# Tuning a nanobody against an Mth938-like protein

The target is an Mth938-like domain-containing protein from Alphaproteobacteria.

Target sequence: MTTPTDKTLPMPDPSERQVIQSYGDGGFRVSNVRHDGAIIVTASRTVAWADAAVAALAPETMAEEIDVLVIGCGTRATFVTPAIRETFKRRGVALEVADTPAACRTYNILLSEGRRVAAALLPVP

Starting nanobody, numbered sequentially rather than by an antibody scheme: QVQLVESGGGSVQAGGSLRLSCAASGSTFFIQIMAWFRQAPGKGREGVAVITSDGKTYDAVKGRFTISQDNAKNTLYLQMNSLKPEDTAMYYCAASFLAPISGDWLDEDLFDYWGQGTQVTVSS

Here is the predicted structure of the unmutated complex.
């Protein structure tokens, strides 16, 4: 019997949590898959963030129920309007805003603790 | 959560060797890189070596220190040879869930999980 991470998992289980492994060069590696450009990550899926704009974010953008949205603003954290914060607050979603490296770290930490977390990430060079 | 516990520190004469160990437990599946840092009295903490989960290594102390890992035991090692008095420091094990494509992998701000440290003292 090999370890659980070797031969006992012939294909990634669809329920396998999406872990951000790296960032840079305008993209991300998530659960061994490279994604160029801005992305939205949840525990179950990673998709392109078509608008790549914080102003366009809404709870519906995540496509699943979450308690925390981590926003990675690129190389520096930027301002998130009170209106956007209130929209998420009404749905019980806390916002964590940071530069993209910090956002990736926060997402993985919260995911590893079993939290219902998503990340909306602008890329960095 | 990840817990890191170092061992193997101690006192040794210059020219001697020590092997440090770091046992990792908890959410270890998420770890992408592990590293050794050290801090001498009155100085900032500096990176010593880093290793990725797929075995690539990056060293700051050329030719004398070797980082390695045993993934089956979730254990990180630092083999320290030809020790000098200036190697005297508290040595820390650190882990990160991220391996950025570029940049300084020995930057302590990359690491979110740290052990309590193990003291290495090298006498002349």
């Amino acid at each position: 019997m090999t370890t659980p991470t070797d031969k006992t998992l012939p294909m990634p289980d669809p329920s396998e949590r999406q872990v951000i492994q790296s960032y840079g060069d305008g993209g991300f590696r998530v659960s061994n898959v490279r994604h160029d450009g801005a992305i939205i990550v949840t525990a179950s899926r990673t998709v392109a963030w078509a608008d790549a704009a914080v102003a366009a974010l809404a709870p519906e953008t995540m496509a699943e129920e979450i308690d925390v949205l981590v926003i990675g603003c690129g190389t520096r954290a930027t301002f998130v309007t009170p209106a956007i914060r209130e929209t998420f607050k009404r749905r019980g979603v806390a916002l964590e805003v940071a530069d993209t490296p910090a956002a990736c770290r926060t997402y993985n930490i919260l995911l590893s603790e079993g939290r219902r977390v998503a990340a909306a990430l602008l890329p960095v060079p | 959560q990840v817990q890191l516990v170092e061992s193997g520190g101690g006192s040794v004469q210059a020219g001697g060797s020590l092997r440090l160990s770091c046992a990792a437990s908890g959410s270890t599946f998420f770890i992408q890189i592990m590293a050794w840092f050290r801090q001498a009295p009155g100085k900032g903490r500096e990176g010593v070596a880093v290793i990725t989960s797929d075995g690539k290594t990056y060293d700051a102390v050329k030719g004398r220190f070797t980082i390695s890992q045993d993934n089956a035991k979730n254990t990180l090692y630092l083999q320290m040879n030809s020790l000098k008095p200036e190697d005297t420091a508290m040595y820390y094990c650190a882990a990160s869930f991220l391996a950025p494509i570029s940049g300084d992998w020995l930057d302590e701000d990359l690491f979110d999980y740290w052990g309590q440290g193990t003291q290495v003292t090298v006498s002349s």

All structures and effects described here come from a prediction model, not from measurement, and real binding may differ.

## 1. D112->E

In the binder's CDR3 loop, D112 forms a salt bridge with target R105 and rests against target I109. If D112->E were made, binding would probably be unchanged, so the starting design remains the parent.

The longer glutamate keeps the I109 contact but loses the salt bridge, which suggests that this charge pair is dispensable here.

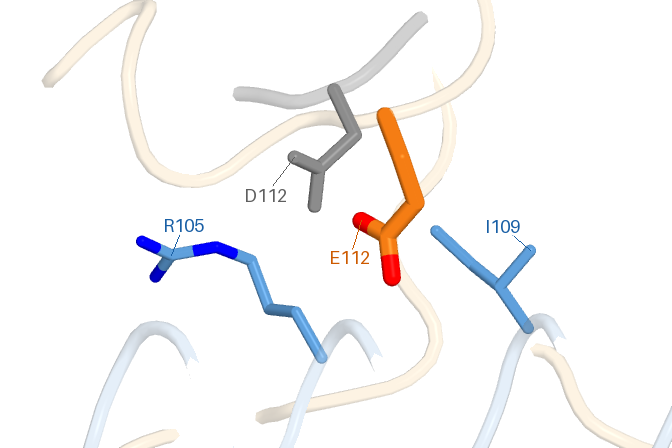
D112->E beside target R105 and I109, with the old side chain in gray, the new one in orange and target residues in blue. These views use one predicted model apiece and draw its polar contacts as dashes; the description keeps to bonds found in a majority of the models.

## 2. F30->T/Q32->T/I101->W

In CDR1, F30 lies against target V19, L111 and S112, and Q32 against target Q21. In CDR3, I101 makes a backbone hydrogen bond with target Y23 and packs along Y23, G24 and D25. This variant is predicted to bind more loosely and is dropped.

It has no reliable pose. Threonine may cover the hydrophobic patch under F30 poorly, or tryptophan may be too bulky, but the effects cannot be separated.

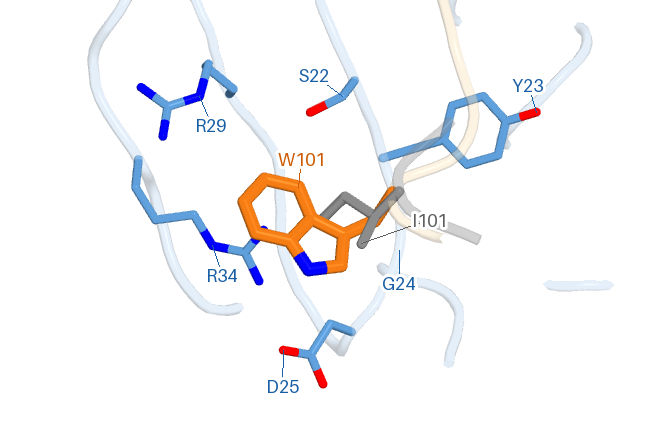
I101->W near target S22, Y23, G24 and D25.

## 3. I33->L

The binder's I33, in CDR1, has no lasting contact with the target. I33->L improves predicted binding, and this variant becomes the parent.

Leucine makes no steady contact either, so the interface offers no direct explanation. Moving the side chain's branch point might help the neighboring loops settle.

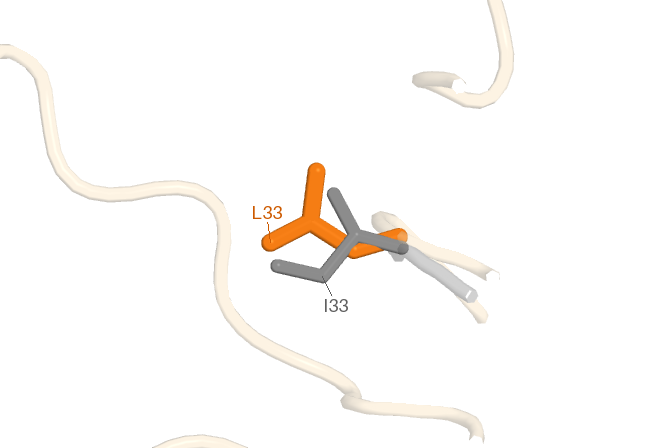
I33->L, with no target residue close enough to draw.

## 4. F29->Y

CDR1 residue F29 leans on target S15. With F29->Y, the modelled association seems to hold steady, and the parent stays.

Tyrosine touches target P14 as well as S15. The ring is preserved, and its added hydroxyl apparently brings little to this target loop.

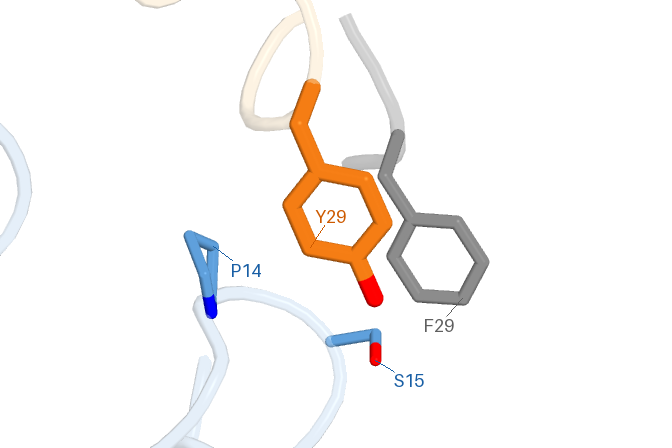
F29->Y beside target P14 and S15.

## 5. F30->V/F97->Y/L98->K/I101->F

Binder F30 touches target V19, and F97 meets target N108 and S112. L98 nestles among target I20, Q21, Y23, C104 and R105, while I101 runs along target Y23 to D25. If these substitutions were made, binding would probably be severely compromised, so none is kept.

The model cannot place this variant confidently. Lysine at 98 is one suspect, since it would put a positive charge in a largely hydrophobic site beside target R105, but any of the changes could contribute.

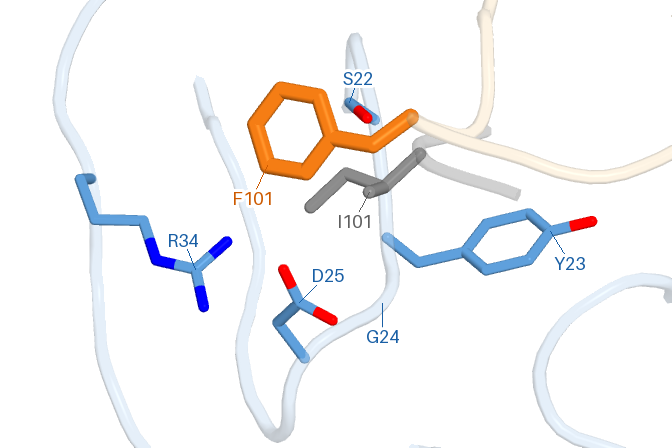
I101->F, superimposed on the parent's pose, near target S22, Y23, G24 and D25.

## 6. I101->N

Binder I101 pairs its backbone with target Y23 and lays its side chain along that stretch. The asparagine variant is expected to bind about as well as the parent, which stays in place.

N101 retains the backbone pairing and adds hydrogen bonds to target S22, D25 and the G24 backbone, while binder A99 loses one to target S22. New hydrogen bonds often just replace bonds to water, which may explain the even trade.

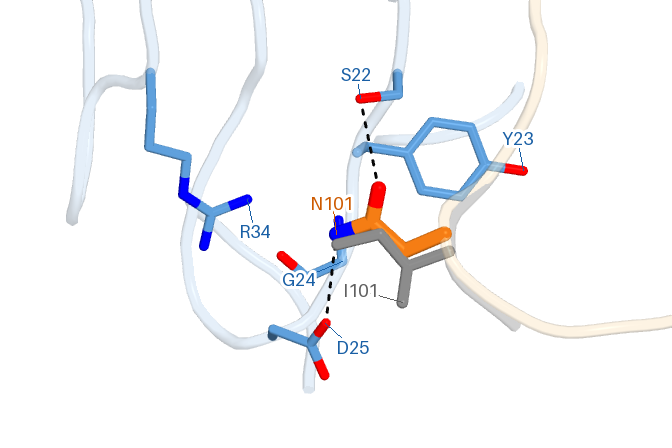
I101->N alongside target S22, Y23, G24 and D25.

## 7. Y113->K

At the end of CDR3, Y113 only grazes target I109 and S112. Y113->K greatly weakens predicted binding and is discarded.

No dependable pose emerges, and such light contacts hardly account for that. The ring may support CDR3's shape, or a positive charge may be unwelcome near the helix carrying target R105.

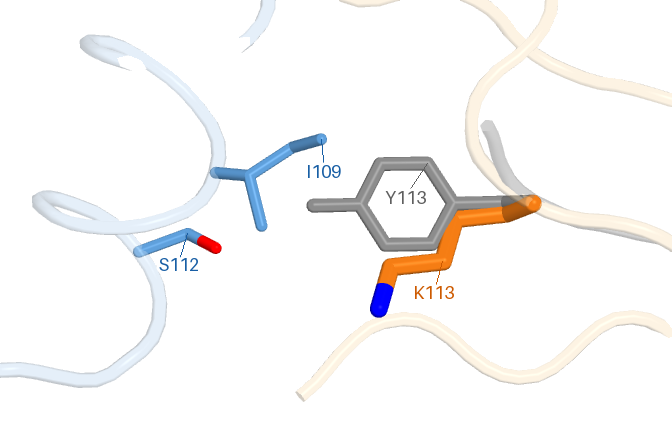
Y113->K, superimposed on the parent's pose, beside target I109 and S112.

## 8. F29->Y/S96->T/L98->A

Binder F29 rests on target S15, S96 has no steady partner, and L98 contacts target I20, Q21, Y23, C104 and R105. With these substitutions, the modelled association seems to improve greatly, making this variant the parent.

Y29 skims target P14, S15 and V19, and T96 brushes target R105. A98 keeps target Y23, C104 and R105 but gives up I20 and Q21. Binder A99 trades its hydrogen bond to target S22 for backbone pairing with Y23. Binder Y113 settles onto target I109, while F97 leaves target S112.

A smaller residue at 98 may let CDR3 sit better against the target strand. F29->Y was neutral alone, which points toward 96 and 98, though neither is tested separately.

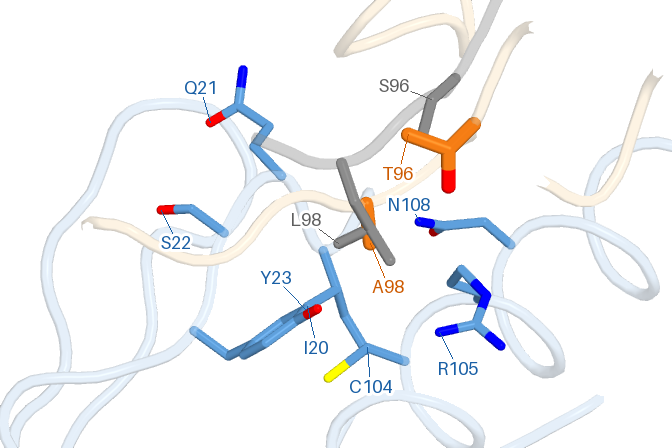
L98->A and S96->T among target I20, Q21, Y23, C104 and R105.

## 9. Y29->F/I101->V/D112->E

Binder Y29 lightly touches target P14, S15 and V19. I101 lies along target Y23 and G24, and D112 pairs with target R105 and touches I109. If these changes were made, binding would probably suffer, so the parent is retained.

F29 packs against target P14 and S15, and V101 keeps its backbone bond while reaching target D25. E112 touches target R105 and I109 without a salt bridge. Binder D109 also loses a hydrogen bond to target R105, and Y113 loses its packing on target I109. A looser hold on this helix could explain the decline, although D112->E alone was harmless in the starting design.

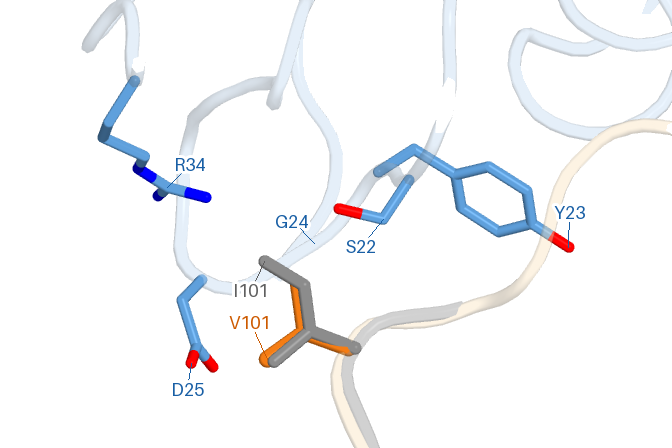
I101->V near target Y23, G24 and D25.

## 10. Y29->F/T96->S/P100->L

Binder Y29 skims target P14, S15 and V19, T96 brushes target R105, and P100 sits against target Y23. This variant is predicted to bind much more loosely and is set aside.

F29 contacts target P14 and S15, S96 has no steady partner, and L100 scarcely reaches target Y23. Binder D112 and Y113 both lose their packing on target I109. Proline's rigidity may hold CDR3 in shape, but the two reversions prevent assigning the loss to it.

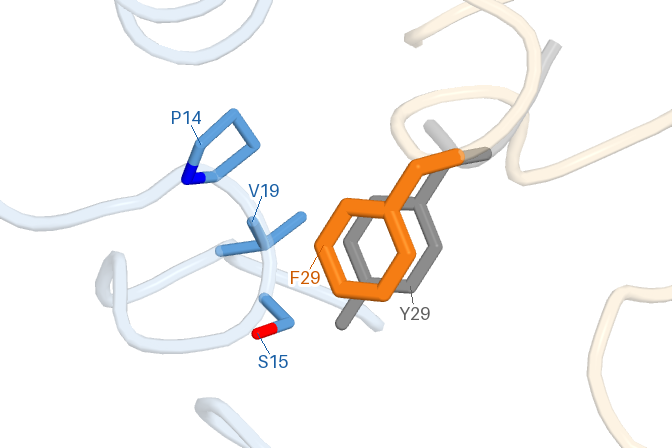
Y29->F near target P14, S15 and V19.

## 11. Y29->K

Binder Y29 makes only glancing contact with target P14, S15 and V19. Y29->K has essentially no effect on predicted binding, and tyrosine stays.

Lysine finds no steady partner. Giving up the ring at no apparent cost suggests that this position contributes little.

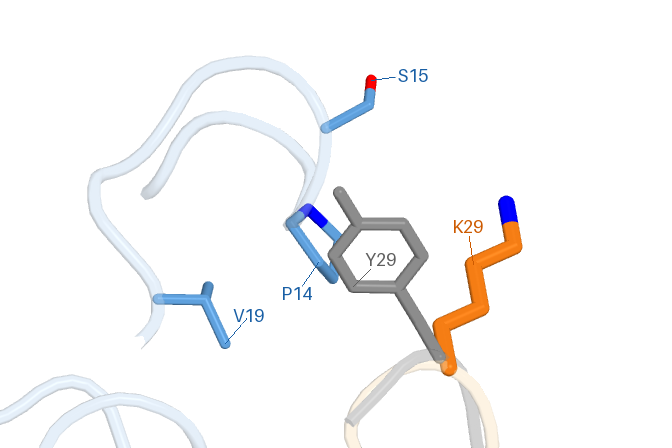
Y29->K near target P14, S15 and V19.

## 12. S27->D/F30->W/F97->Q/D112->H

Binder S27 grazes target S112, and F30 covers target V19, L111 and S112. F97 packs against target N108 and I109, with a backbone hydrogen bond to N108, and D112 pairs with target R105. With these substitutions, the modelled association seems to deteriorate sharply, and the variant is dropped.

Its pose is too uncertain to read contacts from. Enlarging one phenylalanine, making the other polar and removing a negative charge could together spoil the fit to the target helix.

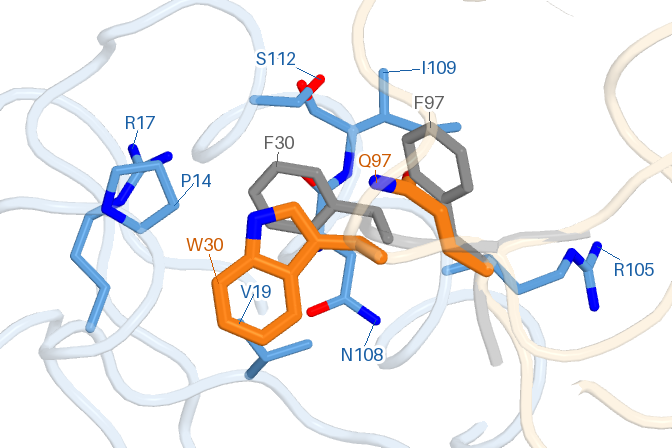
F97->Q and F30->W, superimposed on the parent's pose, near target V19, N108, I109 and S112.

## 13. S102->K

CDR3 residue S102 just reaches target D25. If S102->K were made, binding would probably stay about the same, so the parent is unchanged.

Lysine forms a salt bridge with D25, and binder Y29 gains packing on target S15. The charge pair may be too exposed to water to add much.

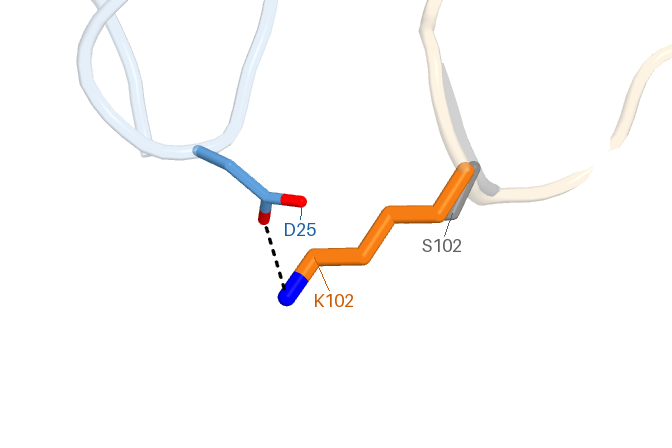
S102->K beside target D25.

## 14. T52->S/Y58->T/S102->Y/F111->Y

Binder T52 and Y58 in CDR2 and F111 in CDR3 have no steady target contacts, while S102 brushes target D25. This variant is predicted to bind more tightly and becomes the parent.

Y102 packs against D25, the other substituted residues still lack steady contacts, and binder D109 loses its hydrogen bond to target R105. The ring's broader surface may help, but indirect effects from the other substitutions are also possible.

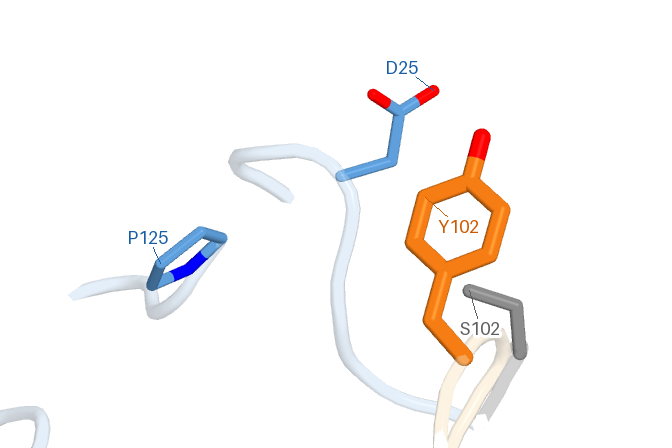
S102->Y near target D25 and P125.

## 15. Y29->R/A99->P/L110->W/Y113->A

Binder Y29 touches target P14, and A99 pairs its backbone with target Q21 and Y23. L110 grazes target Y23 and R105, and Y113 rests on target I109. Together, these substitutions greatly weaken predicted binding and are not kept.

R29 and W110 preserve the old contacts. P99 keeps the bond to target Y23 but loses Q21, consistent with proline having no backbone NH to donate, and A113 loses target I109. Binder S27 gains contacts with target S112 and E113, while binder Q1 loses its hydrogen bond to E113 and F30 leaves target N108. The changes at 99 and 113 are plausible causes, though neither is isolated.

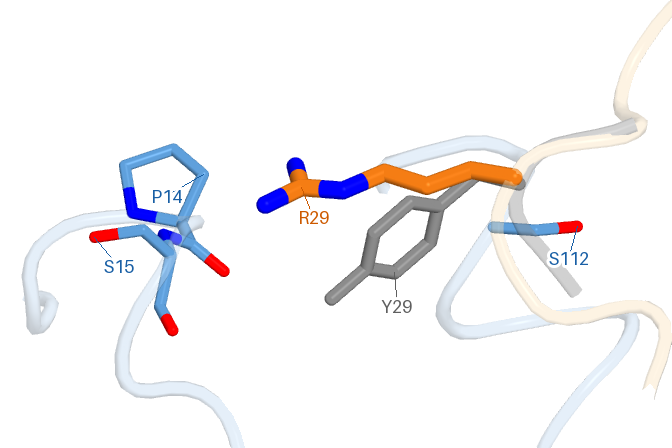
Y29->R near target P14, S15 and S112, with the parent superimposed on the variant's pose.

## What this target wants

The best design is variant 14, carrying F29->Y/I33->L/T52->S/Y58->T/S96->T/L98->A/S102->Y/F111->Y. It has a confidently modelled interface and is predicted to bind far better than the starting nanobody.

Final sequence: QVQLVESGGGSVQAGGSLRLSCAASGSTYFIQLMAWFRQAPGKGREGVAVISSDGKTTDAVKGRFTISQDNAKNTLYLQMNSLKPEDTAMYYCAATFAAPIYGDWLDEDLYDYWGQGTQVTVSS

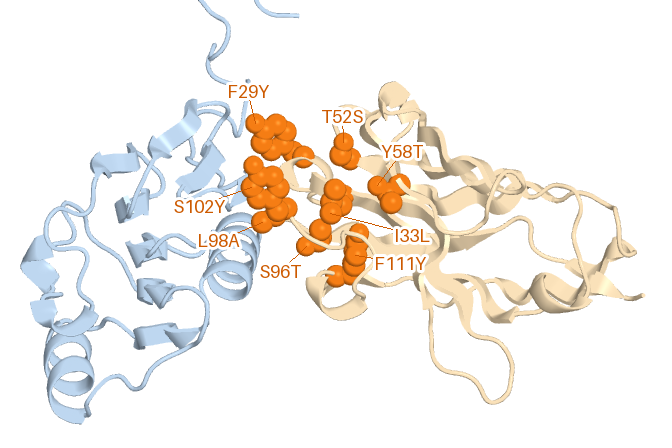
The final complex, with the target in pale blue, the binder in pale orange and side chains that differ from the start as orange spheres.

The predictions favor a CDR3 whose backbone pairs with target Q21 and Y23 through binder A99 and I101. The best design supports this with a small alanine at 98 and proline at 100, while position 101 tolerates isoleucine or asparagine.

They also favor aromatic side chains against the target helix: binder F30 on target N108, L111, S112 and nearby V19, F97 on target N108 and I109, and Y113 on target I109. Leucine at binder position 33 helps without a steady contact. Threonine at 96 and tyrosine at 102 are worth keeping, though each arrived with other changes. Position 29 is permissive, and extra polar bonds to target D25 bring no predicted gain.

The clearest thing to avoid is lysine at binder position 113. On evidence from combined substitutions only, the predictions also discourage replacing F30, F97 or P100, or placing lysine at 98, proline at 99 or a large aromatic at 101.